Target, 4a-hydroxytetrahydrobiopterin dehydratase from Trebonia sp.: MDKLTSQQVTAELGTTPGWDVADGQLTRTVTRKDFRDALLYVNAIGYLAEQANHHPDIAITSWNKVTLHLVTHSAGGLTAKDFALARQISELG

Starting binder, a 114-residue nanobody: QVQLQESGGGLVQAGGSLRLSCAASGSSISGLNVGWYRQAPGKQREFVAISDDEYAVYAGSVKGRFTISRDNAKNTVYLQMNSLEPEDTAVYYCNVQRGGNEYWGQGTQVTVSA

In silico complex, binder last:
């Protein structure tokens, strides 16, 4: 999977609502109802990551906030894999 | 060890409904995460839904149509599937995580005809 150009990242980001780019990574923070709900949400993300064979950094902070970071380390930047998984995560309900 | 047995699958016309059951034995499911997954022929197993005693999270492809629920007294988890589509055709599995281990059932076939 090839690293996207800055123009390609901008285009992909336009179709990936709720996500931003910071420090060369795709990032999102989602507030859940409480800590148990945050853990359950992280579990769902974990299964999507395993399906994609592509794994975000995941952190729970402030007891109910889930912060996600996506990047393709082997490509040295963002690829279509990052955006595809980000969209699946956004679709979780 | 936890043993899981799915049931309730079958053939249904598009637009129809089915309710799947997953009976657990060997351990209580109370306080545990239980999930539903499915695998269509030639495809990877995909996430459908996960719940604990209070909350649930659904894959985008099924939210609004499927509902996970549980009856802890019967040690059973359910998946109510409404507005079924041919692309929902798959073997459906339930899963429990306990003590760092994953337990899977044998699966139940759901076939949705056009």

The site is a helical face of the target bearing R36, D37, L40, N43, A44, Y47 and Q51, bordered by the loop residues K33, L92 and G93. The nanobody initially meets it with CDR2, CDR3 and framework positions 37, 47 and 63. Numbering is sequential along each chain and follows no antibody scheme. All structures and outcomes are computed: a prediction, not an assay, decides each comparison.

Every change is made in the binder. Each variant is built on and compared with the reference, the best design up to that point.

## Variant 1: D52F/V57L/Q97F/E102N

In CDR2, D52 forms a salt bridge with target R36 and lies against L40, while V57 contacts target L40, A44 and L92. In CDR3, Q97 and E102 both hydrogen-bond to target Y47. The predicted binding call for the four changes is a large loss. No reliable pose emerges. Removing three polar interactions at once may be responsible, but no single change can be blamed.

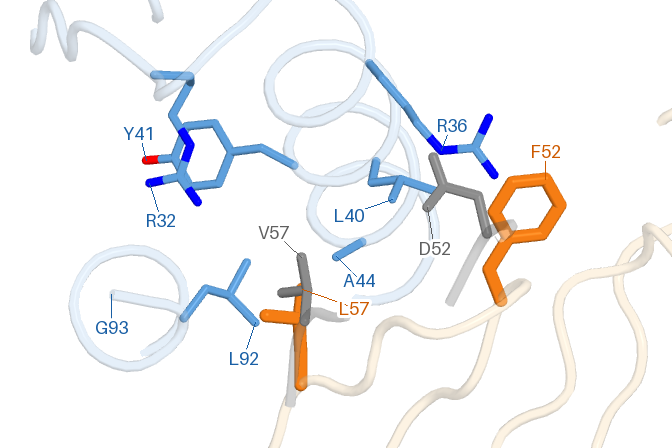
V57L and D52F near target R36, L40, A44 and L92, with old side chains in gray, new ones in orange and target residues in blue. These views use one predicted model apiece and draw its polar contacts as dashes; the text goes by what most predictions agree on, which may be fewer bonds.

## Variant 2: V57I

V57 rests on the hydrophobic patch formed by target L40, A44 and L92. The V57I variant is expected to bind on par with the reference and is not retained. Isoleucine keeps these contacts and also reaches target Y41, so the patch appears to have room for an extra carbon.

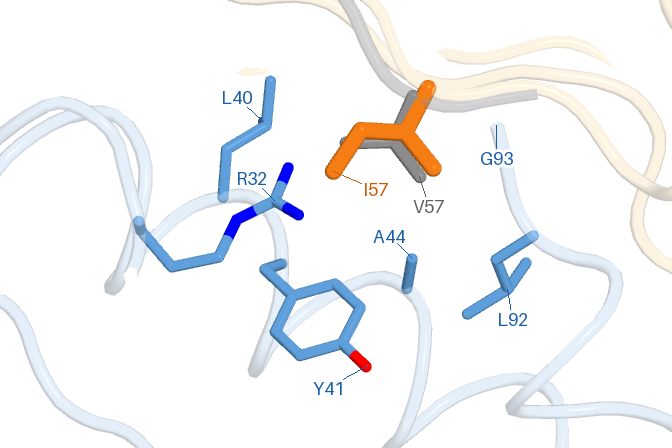
V57I with target L40, Y41, A44 and L92.

## Variant 3: Y55F

Y55 in CDR2 lies along target K33, D34, R36 and D37 and hydrogen-bonds to D34. Benchmarked against the reference, Y55F ranks lower for predicted binding. The ring keeps its neighbors but loses the hydrogen bond. Binder D52 also leaves target L40, while Q97 gains a hydrogen bond to target N43. This charged stretch probably suits a polar group better than a bare ring.

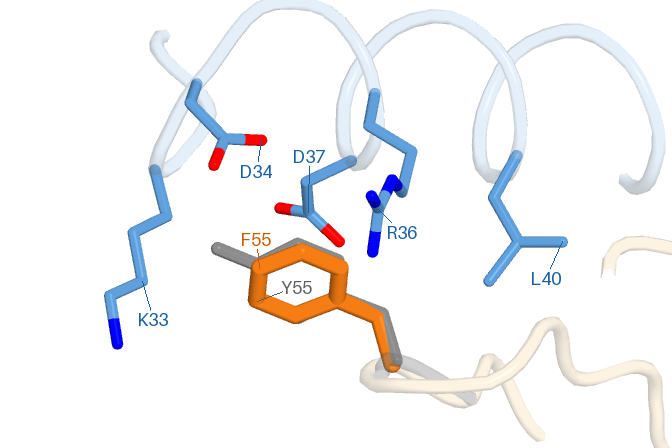
Y55F with target K33, D34, R36 and D37.

## Variant 4: S51I

S51 in CDR2 only grazes target L40. Carrying S51I, the binder is predicted to underperform the reference by a wide margin. The complex cannot be modelled with confidence. So slight a contact does not explain this, and the branched side chain may instead disturb the shape of CDR2.

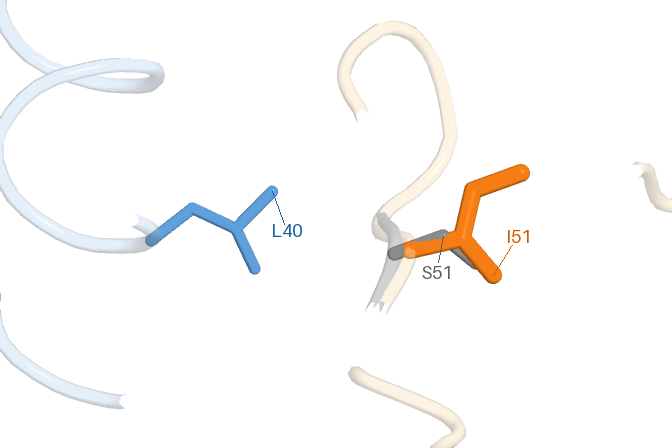
S51I with target L40.

## Variant 5: N33Y

N33 in CDR1 makes marginal contact with target L40 and N43. The computed binding call for N33Y is a large loss. Tyrosine does settle against both residues, but binder D52 loses its packing against target R36 and L40, and Y55 its packing against R36. The ring probably takes up space that CDR2 needs.

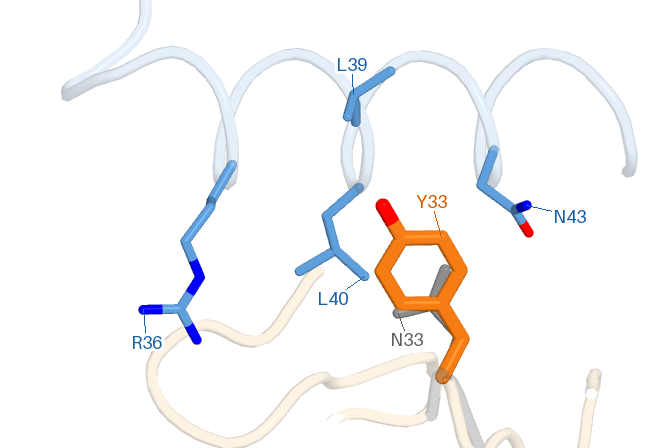
N33Y with target R36, L40 and N43.

## Variant 6: V57G

V57 covers target L40, A44 and L92. The V57G variant is expected to bind much more weakly than the reference. It yields no dependable pose, probably because glycine leaves the hydrophobic patch uncovered and makes the backbone more flexible.

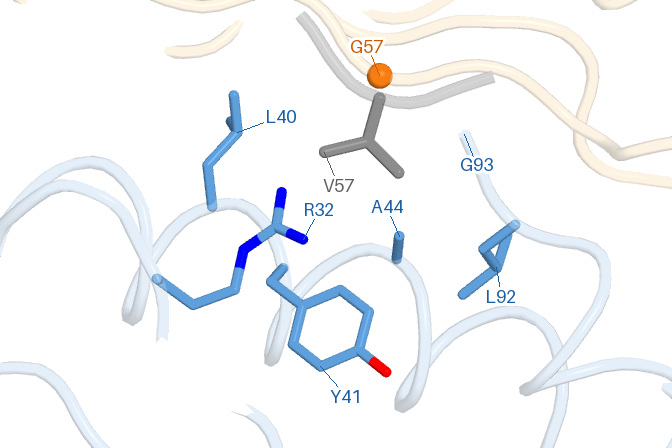
V57G laid onto the earlier design's pose, with target L40, Y41, A44 and L92.

## Variant 7: N33I/Y55D/V57I/A59V

N33 skims target L40 and N43, and Y55 lines the K33–D37 stretch, hydrogen-bonding to D34. V57 sits on the hydrophobic patch, and A59 in CDR2 brushes target L92. Set against the reference, this variant ranks higher for predicted binding, and all four changes are carried forward as the new reference.

I33 now rests against target L40 and N43. D55 forms a salt bridge with target K33, although it also lies near the like-charged D37. I57 adds target Y41, and V59 remains peripheral. Elsewhere, binder I50 reaches target A44, K63 reaches G93, and Q97 hydrogen-bonds to N43. Compact packing and the new charge pair are plausible contributors, but only V57I has been tested alone, and it was neutral.

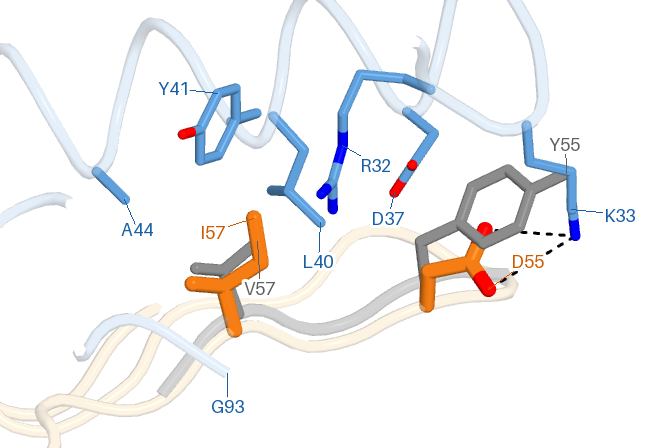
V57I and Y55D with target K33, D37, L40, Y41 and A44.

## Variant 8: S51P

S51 again has only a glancing contact with target L40. With S51P, the binder is predicted to fall far short of the reference. No trustworthy pose is obtained. Proline restricts the backbone and removes its amide hydrogen, and together with S51I the result suggests that serine supports the CDR2 conformation.

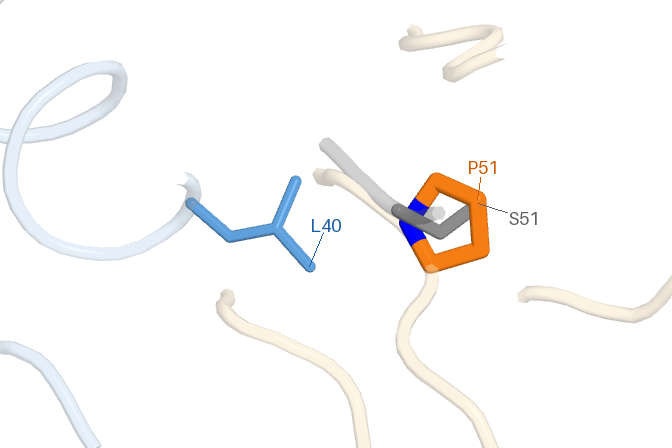
S51P with target L40.

## Variant 9: I50L/D53A/I57F/Y58F

All four positions are in CDR2. I50 contacts target L40, N43 and A44, D53 grazes R36, I57 covers the hydrophobic patch, and Y58 makes a main-chain hydrogen bond with G93. The predicted binding call is no change, and the reference stands.

L50 adds target Y47, F57 extends to R32 and G93, A53 has no persistent partner, and F58 keeps the main-chain bond. Binder D55 gains a salt bridge with target R36. However, binder F47 trades target A44 and L92 for L48, and Y37 loses its hydrogen bond to target Y47. Gains and losses may cancel.

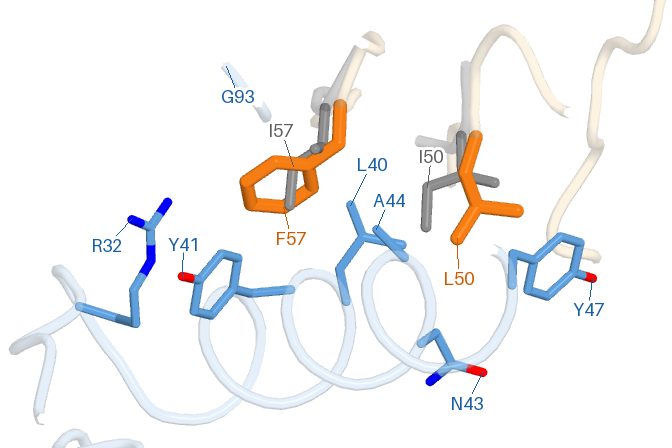
I57F and I50L with target R32, L40, Y41, A44 and Y47.

## Variant 10: E102L

E102 in CDR3 lies against target Y47 and hydrogen-bonds to it. The E102L variant is expected to bind more weakly than the reference. Leucine hardly reaches the tyrosine and cannot accept a hydrogen bond from its hydroxyl, which likely accounts for the decline.

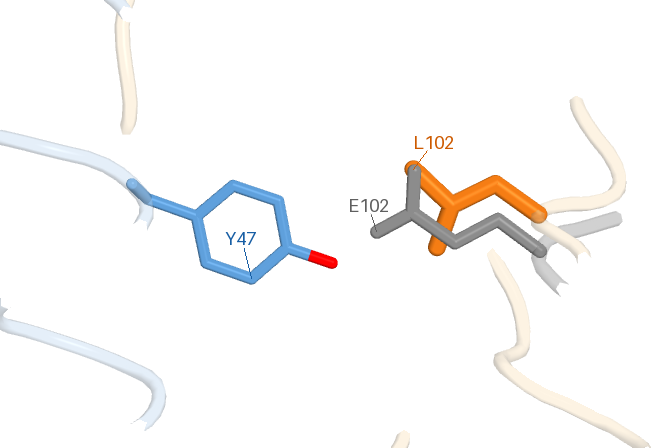
E102L with target Y47.

## Variant 11: N95V

In the current reference, N95 of CDR3 has only a faint contact with target Y47. Compared with the reference, N95V ranks about equally for predicted binding and is not kept. Valine makes no lasting contact. Binder F47 shifts from target L92 to L48, and two hydrogen bonds disappear, from binder Y37 to target Y47 and from Q97 to target N43. These peripheral details seem to matter little here.

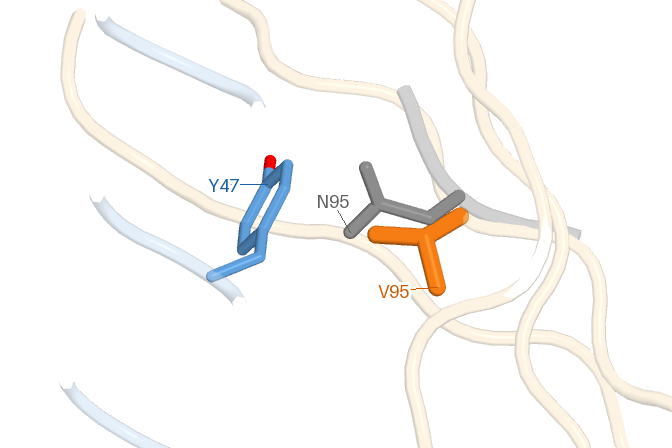
N95V with target Y47.

## Variant 12: D53N

D53 sits at the edge of the interface, just within reach of target R36. Bearing D53N, the binder is predicted to underperform the reference. Asparagine has no stable target contact. Losing a negative charge near the arginine could matter, but variant 9 lost the same charge, among other changes, at no net cost, so the cause is uncertain.

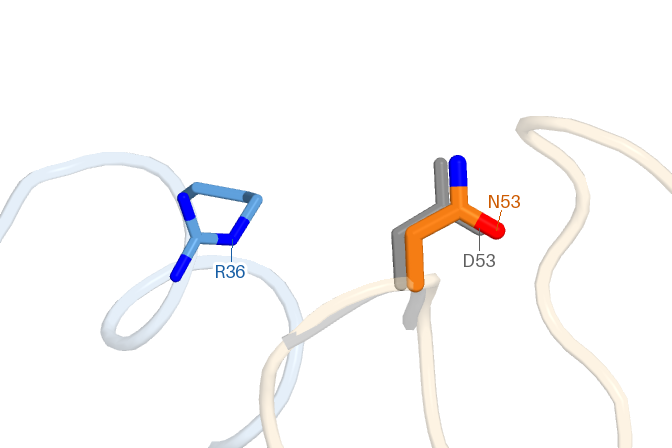
D53N with target R36.

## Variant 13: I57L

I57 contacts target L40, Y41, A44 and L92. The computed binding call for I57L is no change, so isoleucine stays. Leucine keeps the first three partners and exchanges L92 for G93, while binder F47 also loses target L92. The patch apparently needs hydrophobic cover more than a particular branching pattern.

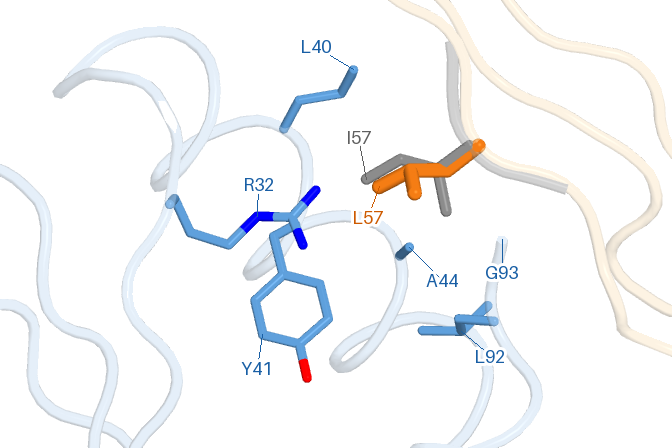
I57L with target L40, Y41, A44, L92 and G93.

## Variant 14: E54D/V59A/Q97R/E102N

E54 in CDR2 forms salt bridges with target K33 and R36, close to the like-charged D34, and V59 brushes target L92. Q97 hydrogen-bonds to target N43 and Y47, and E102 to Y47. This variant is expected to bind far more weakly than the reference. Its pose is too uncertain to interpret. A shorter acid at 54 and altered partners for target Y47 are possible causes that cannot be separated.

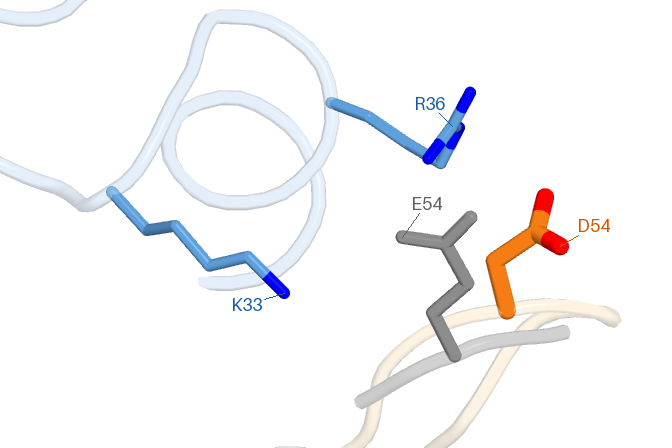
E54D with target K33 and R36.

## Variant 15: D52Q

In this reference, D52 lies against target L40, near R36. Benchmarked against it, D52Q ranks lower for predicted binding. Glutamine makes only glancing contact with either residue. Binder D53 picks up a salt bridge to R36, and D55 replaces E54 as the acid close to target D34. The longer, neutral side chain probably fits less well and rearranges the acidic loop.

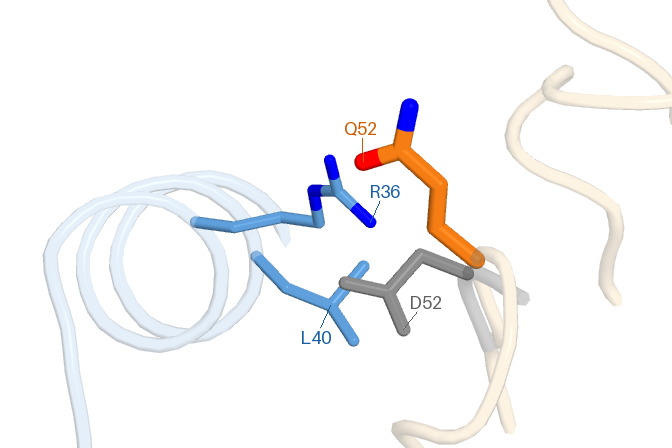
D52Q with target R36 and L40.

## Variant 16: Y58F

Y58 hydrogen-bonds to target G93, backbone to backbone. Carrying Y58F, the binder is predicted to outperform the reference, and it becomes the new reference. The backbone bond persists, as it needs no hydroxyl. Binder F47 moves from target L92 to L48, E54 no longer lies close to target D34, and Q97 loses its bond to target N43. Relief of the E54–D34 repulsion may help, but the contacts do not clearly explain the gain. The same change gave no net benefit within variant 9.

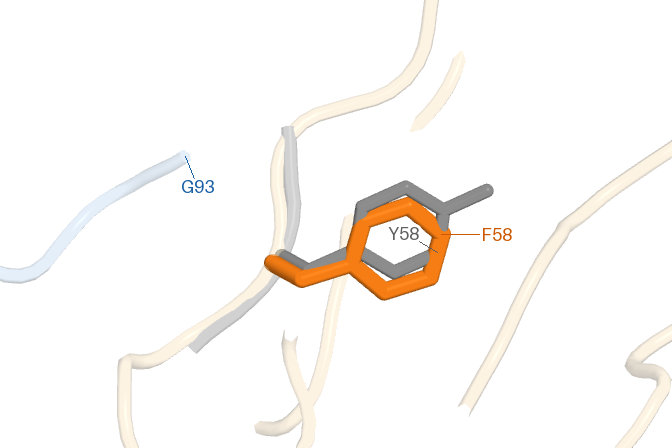
Y58F with target G93.

## Variant 17: I50Y/E54Y/I57N/Q97I

I50 contacts target L40, N43, A44 and Y47, and E54 forms a salt bridge with target R36. I57 covers the hydrophobic patch, and Q97 now only skims target Y47. The predicted binding call is a large loss. No credible pose results. Crowding at 50, a lost charge at 54 and a polar group on the patch could each contribute.

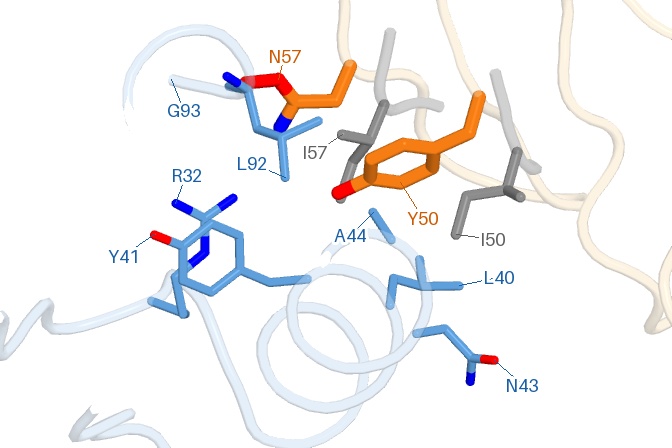
I50Y and I57N with target L40, Y41, N43, A44 and L92.

## Variant 18: I33V/D52T/E54P/I57F

I33 rests on target L40 and N43. D52 and E54 both form salt bridges with target R36, and I57 contacts L40, Y41, A44 and L92. This variant is expected to show much weaker binding than the reference. V33 has no consistent contact, T52 and P54 merely brush R36, and binder D55 comes close to target D34. F57 gains target R32 and G93 but loses L92. Losing both salt bridges is a likely factor, although no change is isolated.

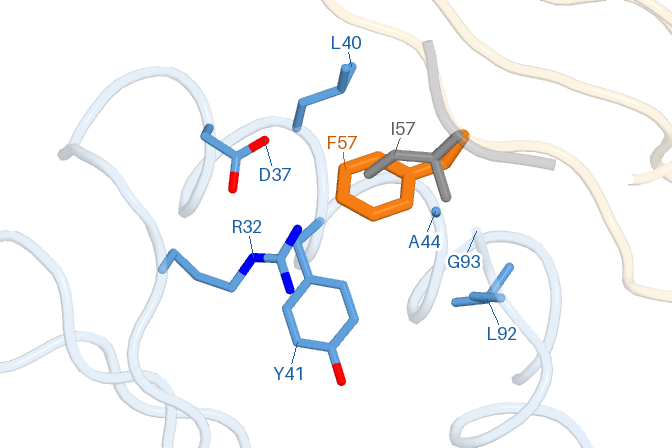
I57F with target R32, L40, Y41, A44 and G93.

## Final design

The best design overall is variant 16: QVQLQESGGGLVQAGGSLRLSCAASGSSISGLIVGWYRQAPGKQREFVAISDDEDAIFVGSVKGRFTISRDNAKNTVYLQMNSLEPEDTAVYYCNVQRGGNEYWGQGTQVTVSA

It differs from the start by N33I/Y55D/V57I/Y58F/A59V and ranks far higher for predicted binding, with a confidently modelled interface.

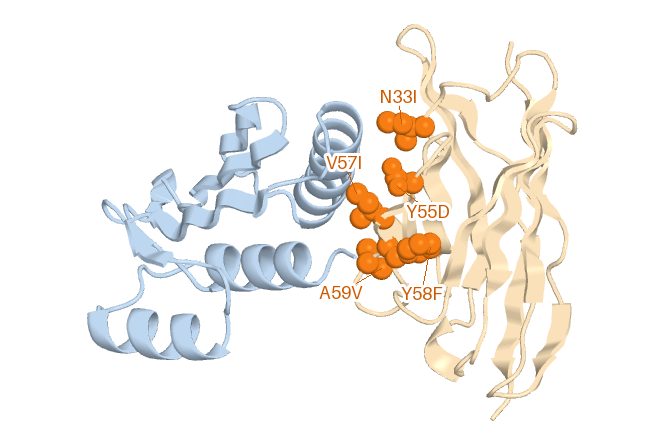
The whole final complex, with the target in pale blue, the binder in pale orange and side chains that differ from the start as orange spheres.

The predictions favor medium-sized hydrophobic side chains over the target's L40–A44 face, supplied here by binder I33, I50 and I57. Position 57 accepts valine, isoleucine or leucine. Beside this core, they favor acids at binder 52, 54 and 55, facing target R36 and K33, with aspartate also kept at 53.

Binder Y37 and F47 flank target Y47, and glutamate is preferred to leucine at 102. At the other edge, phenylalanine is favored at 58, where the backbone pairs with target G93, while binder K63 hydrogen-bonds to the backbone of target E91.

The predictions disfavor tyrosine at 33, glycine at 57, phenylalanine at 55, isoleucine or proline in place of S51, and neutral amides at 52 or 53. Additional contacts alone do not reliably improve predicted binding.